Side-chain substitutions in a minibinder against a DUF3793 protein

The binding site on the DUF3793 domain-containing protein from Eubacteriales mixes hydrophobic and aromatic side chains with charged groups and exposed backbone. A binder must cover the nonpolar surface without stranding the polar groups beside it. All structures and binding effects described here are computer predictions, not measurements.

Target sequence: MSDKYLVDCCSGTLAAIKCASLFSCTPECDADLNDWIAEKNAELNTRGIHLYVLKRCESCALVYVFRISQLRRTLEDPKNRDFLLRYGYPVGTGDLYLCLSHLKERMRGCSSSTFPHEIGVFLGYPLCDVTGFIDNCGKNYTVSGLWKSYTGKEEAGRTFSRLNKCHHIYWQLWVSGRRSILQLTVAG

Starting binder, 92 residues: RKFKSFREFENYFIKRFGVSRREFREILHRFLRNIEPFFFIGDDIEELLKESYFKSLARYLKKRFGINPEQFREIFGLIIQAIFEFLLFSDF

Each design is compared with the reference, the best design up to that point, which is initially the starting binder. Substitutions are always in the binder, and target residues are identified as such.

With Phe89 to Asn and Asp91 to Ser, predicted affinity is essentially unchanged. These loop positions give up packing against target Cys110, Ser111 and Ser112 and a salt bridge to target Lys55. Binder Phe84 and Leu88 take over the same patch, which may compensate.

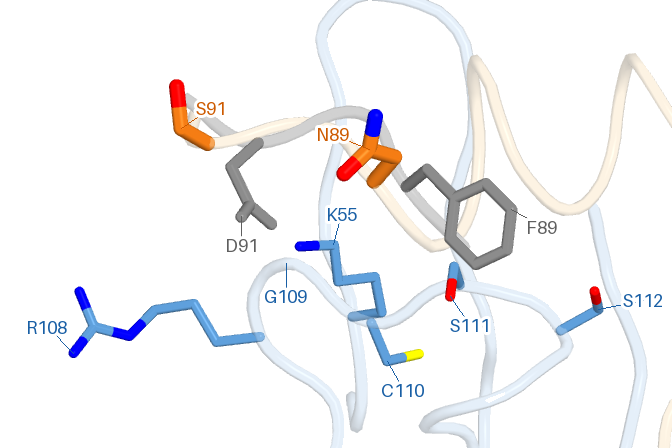
Phe89 to Asn and Asp91 to Ser near target Lys55 and Cys110 to Ser112, with old side chains gray, new ones orange and target residues blue. Dashes in these pictures mark polar contacts in a single prediction; the text counts only contacts that most of the models share.

Phe40 to Asn with Ser90 to Val lowers predicted affinity. In helix 3, Phe40 lies against target His117, Ile119, Tyr125 and Phe133. Asn keeps only Phe133 of these and may be too short for the space, despite a new hydrogen bond to target Lys148. Position 90 stays peripheral.

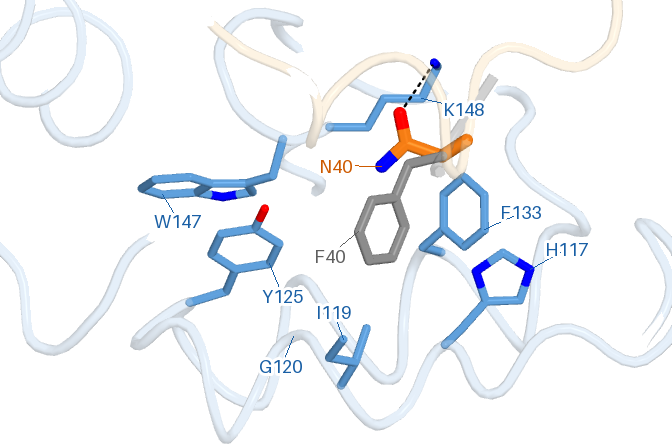
Phe40 to Asn among target His117, Tyr125, Phe133 and Lys148.

Combining Phe89 to Ile and Phe92 to Met leaves predicted affinity about level. Ile89 only grazes the target, and Met92 loses the ring's contacts with target Cys57 and Glu58. Both aromatic rings appear dispensable.

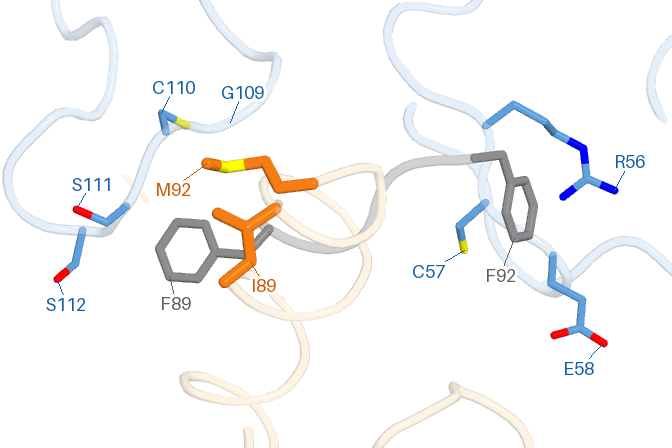
Phe89 to Ile and Phe92 to Met near target Cys57, Glu58 and Cys110.

For Phe39 to Tyr with Asp91 to Phe, predicted affinity falls. Tyr39 retains the contacts with target Leu22, Leu62 and Phe115, while Phe91 finds no lasting partner. The cost could come from a hydroxyl in nonpolar surroundings or from an exposed ring.

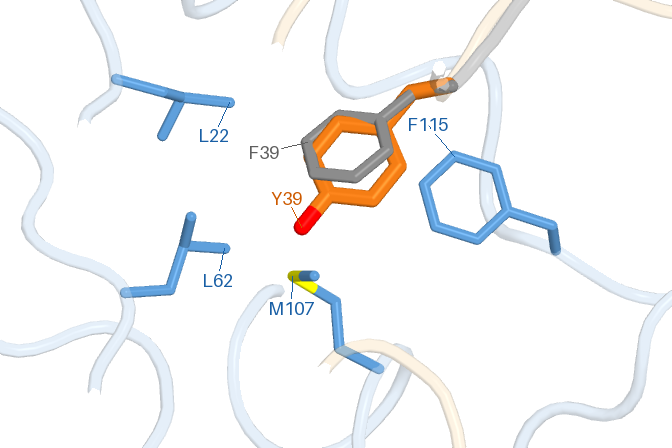
Phe39 to Tyr beside target Leu22, Leu62 and Phe115.

Glu51 to Asn, Leu87 to Met and Asp91 to Glu together make little difference to predicted affinity. Asn51 preserves the hydrogen bond to target Ser144. Met87, in helix 6, trades target Ala61 and Leu62 for Ser24 but remains a nonpolar neighbor of Cys60. Glu91 loses the salt bridge to target Lys55, which again seems expendable.

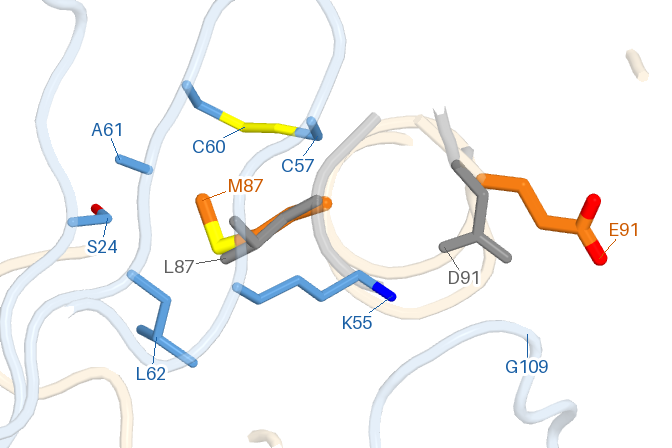
Leu87 to Met and Asp91 to Glu near target Ser24, Lys55, Cys60 and Leu62.

Under Glu36 to Arg, Glu51 to Gln and Leu87 to Glu, predicted affinity falls sharply and the binder docks differently. Glu36, in helix 3, forms a salt bridge with target Lys18 and hydrogen bonds with target Tyr125 and the Leu22 backbone, all lost with Arg. Gln51 lets go of the target, and Glu87 exchanges its hydrophobic contacts for a salt bridge with target Lys55. The charge reversal is a likely cause, but is not isolated.

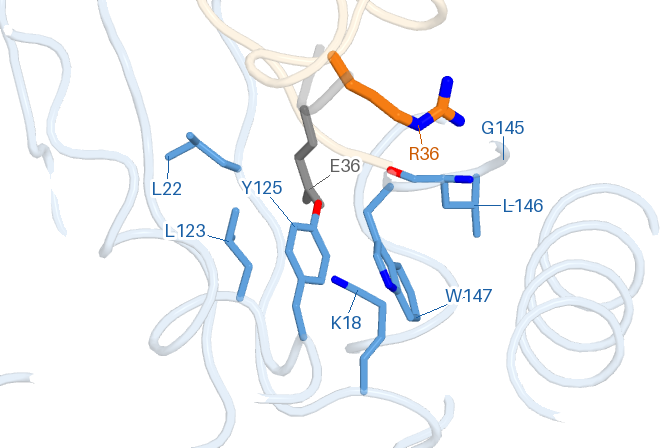
Glu36 to Arg near target Lys18, Leu22, Tyr125 and Leu146.

Ile41 to Asp and Ser90 to Trp bring a steep fall in predicted affinity. The complex can no longer be modelled reliably. Both original residues merely brush the target, so their contacts do not explain the result.

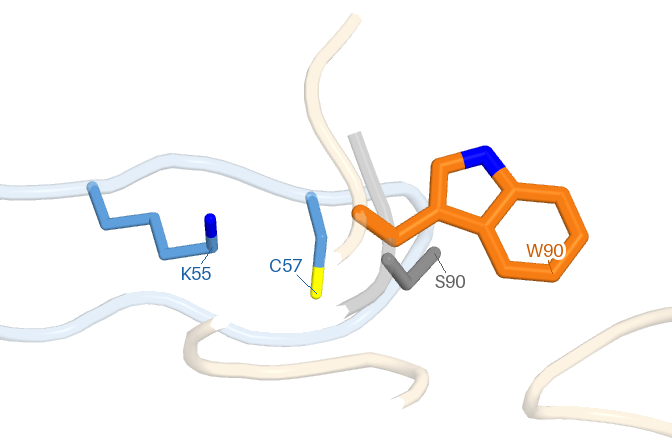
Ser90 to Trp beside target Lys55 and Cys57.

When Phe6 to Tyr accompanies His29 to Lys, predicted affinity falls. Tyr6, in helix 1, loses target Thr26 and scarcely reaches Ser59. His29, in helix 2, rests on target Tyr5 and hydrogen bonds to Asp8. Lys does neither and sits near target Lys4, probably adding repulsion.

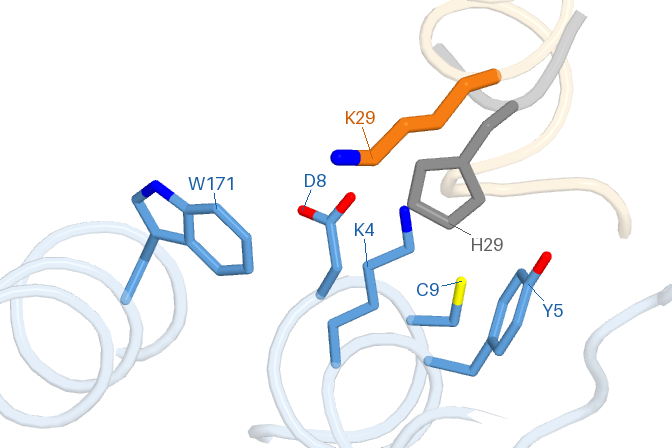
His29 to Lys near target Lys4, Tyr5 and Asp8.

With Pro37 to Leu, Ser90 to Arg and Phe92 to Asn, predicted affinity rises, and this design becomes the reference. Leu37 touches target Leu146 as Pro did, Arg90 stays marginal, and Asn92 lies against target Arg56 and Cys57 instead of Cys57 and Glu58. Replacing proline may steady helix 3, but these modest contact changes single out no substitution.

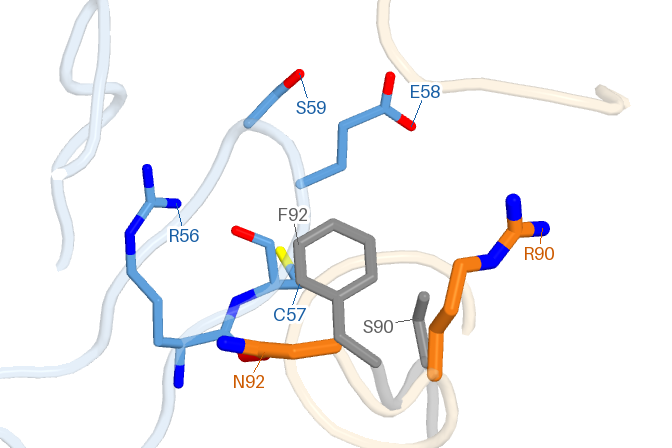
Phe92 to Asn and Ser90 to Arg near target Arg56, Cys57 and Glu58.

Arg33 to Glu with Asp91 to Glu causes a large fall in predicted affinity. Arg33, in helix 2, hydrogen bonds to target His167 and the Asp8 backbone. Glu loses these bonds and places a negative charge beside that aspartate. Glu91 gives up its salt bridge to target Lys55, but was tolerated earlier, so position 33 is the likelier cause.

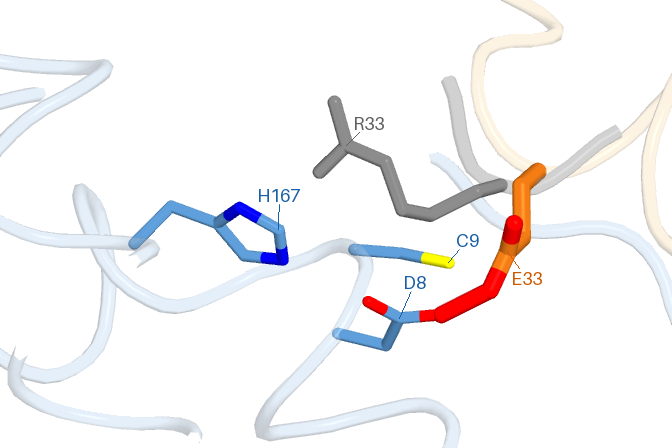
Arg33 to Glu beside target Asp8, Cys9 and His167.

For Phe40 to Gln with Phe89 to Asn, predicted affinity rises, making this the new reference. Gln40 leaves target His117, Ile119 and Tyr125, lies along Phe133, Trp147 and Lys148, and hydrogen bonds to the Lys148 backbone. Its extra methylene may allow packing that the shorter Asn could not achieve. Position 89 is marginal before and after, though its contribution cannot be separated.

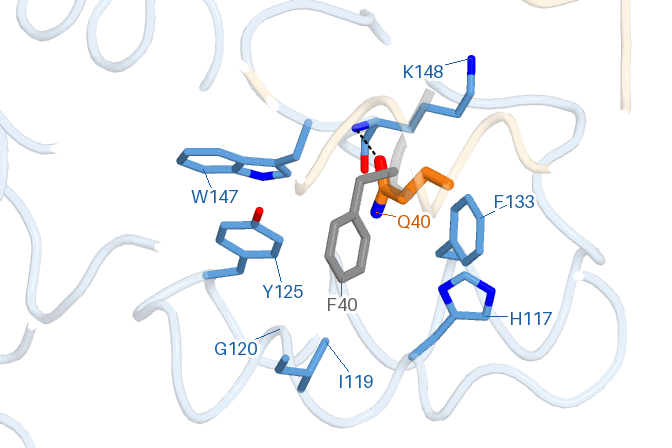
Phe40 to Gln among target His117, Phe133, Trp147 and Lys148.

Introducing His29 to Asp, Leu32 to Ile and Ile41 to Tyr makes predicted affinity fall. Asp29 gains a salt bridge with target Lys4 but loses the hydrogen bond to Asp8, and binder Arg33 loses its bonds to target Asp8 and His167. Ile32 keeps the contact with target Ser24, and Tyr41 newly reaches target Ser144, Gly145 and Lys148. Disruption around helix 2 apparently outweighs these additions.

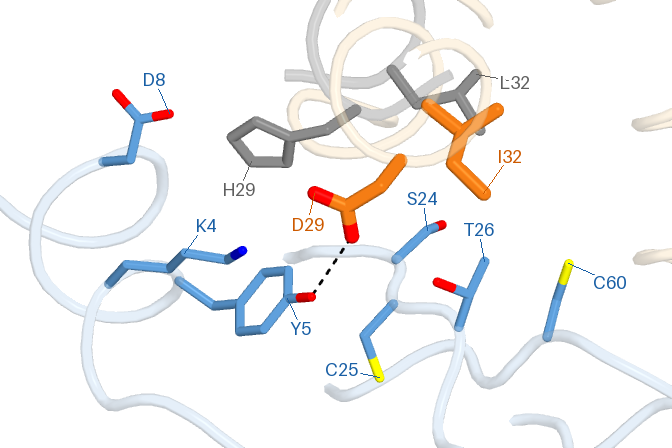
His29 to Asp and Leu32 to Ile near target Lys4, Tyr5, Asp8 and Ser24.

With His29 to Asp, Ile41 to Tyr and Glu51 to Gln, predicted affinity also falls. Asp29 and binder Arg33 again lose their hydrogen bonds to target Asp8, while Tyr41 lies against target Ser144 and Lys148. Gln51 forfeits both the hydrogen bond to that serine and the salt bridge to that lysine.

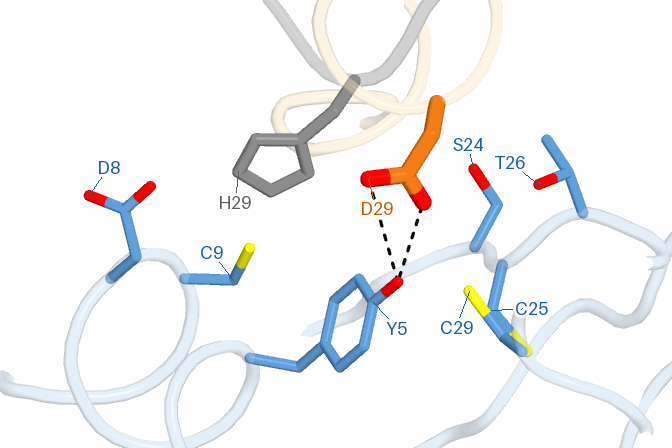
His29 to Asp near target Tyr5, Asp8 and Cys9.

Ile83 to Tyr and Asp91 to Ser hold predicted affinity roughly steady. Tyr83 extends from helix 6 to target Ser24 and Cys60, hydrogen bonding to the serine, while position 91 stays clear of the target. Lost contacts elsewhere, including that of binder Phe86 with target Cys57, may cancel any gain.

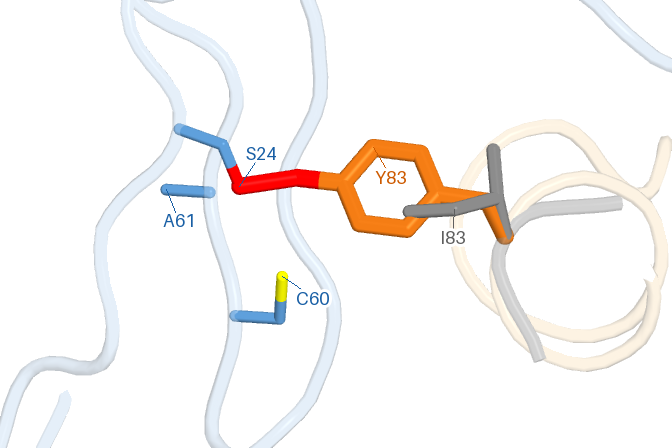
Ile83 to Tyr beside target Ser24, Cys60 and Ala61.

The set Phe6 to Leu, Ser52 to Tyr and Ile83 to Tyr lowers predicted affinity. Leu6 keeps target Ser59 but loses Thr26 and Cys60, and position 52 has no steady partner either way. Tyr83 again bonds to target Ser24. Since it was tolerated before, poorer packing at position 6 is a plausible cause.

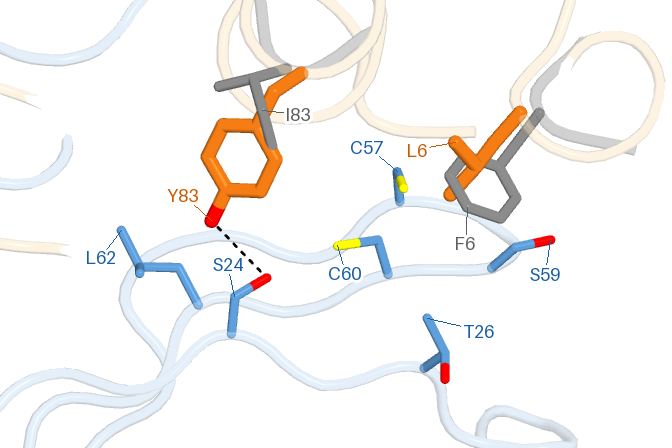
Phe6 to Leu and Ile83 to Tyr near target Ser24, Thr26, Ser59 and Cys60.

With His29 to Asp and Glu51 to Gln alone, predicted affinity falls steeply. Asp29 pairs with target Lys4 rather than Asp8, and Gln51 loses its bonds to target Ser144 and Lys148. The same pair fares less badly with Tyr41 present, suggesting that the tyrosine compensates by contacting those two residues.

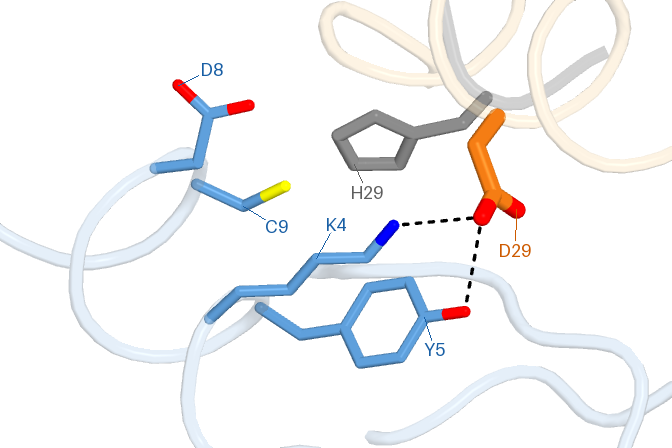
His29 to Asp near target Lys4, Tyr5 and Asp8.

The best design overall carries Pro37 to Leu, Phe40 to Gln, Phe89 to Asn, Ser90 to Arg and Phe92 to Asn. Its predicted affinity is far above that of the starting binder, and its interface is modelled with confidence.

Best design: RKFKSFREFENYFIKRFGVSRREFREILHRFLRNIELFFQIGDDIEELLKESYFKSLARYLKKRFGINPEQFREIFGLIIQAIFEFLLNRDN

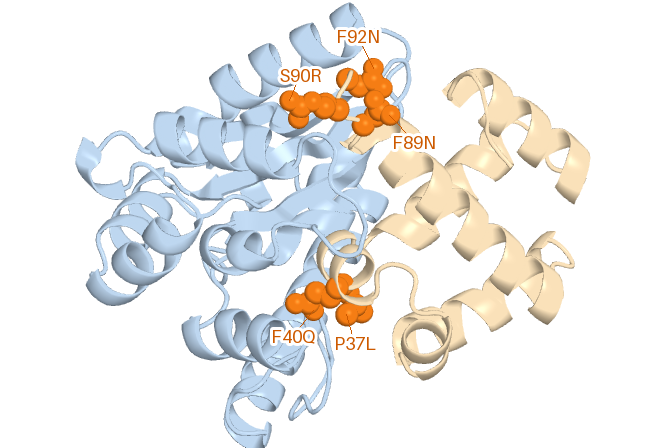
The whole complex, with the target pale blue, the binder pale orange and side chains that differ from the start as orange spheres.

The predictions favor a binder that combines matched polar groups with nonpolar packing, although most of the evidence comes from grouped substitutions. The polar anchors are His29 and Arg33 at target Asp8, Glu36 at target Lys18 and Tyr125, and a hydrogen-bonding residue such as Glu51 at target Ser144. Position 40 suits Gln, which can both lie against target Trp147 and bond to the Lys148 backbone. Nonpolar side chains suit Phe6 at target Thr26, Phe39 at target Leu62 and Phe115, and Leu87 and Leu88 around target Cys60 and Cys110. Positions 89 and 92 accept the small polar Asn, and position 91 needs no salt bridge. The changes to avoid are charge reversal at 33 or 36, Lys or Asp at 29, Gln at 51, a charge at 87, and Asp41 together with Trp90.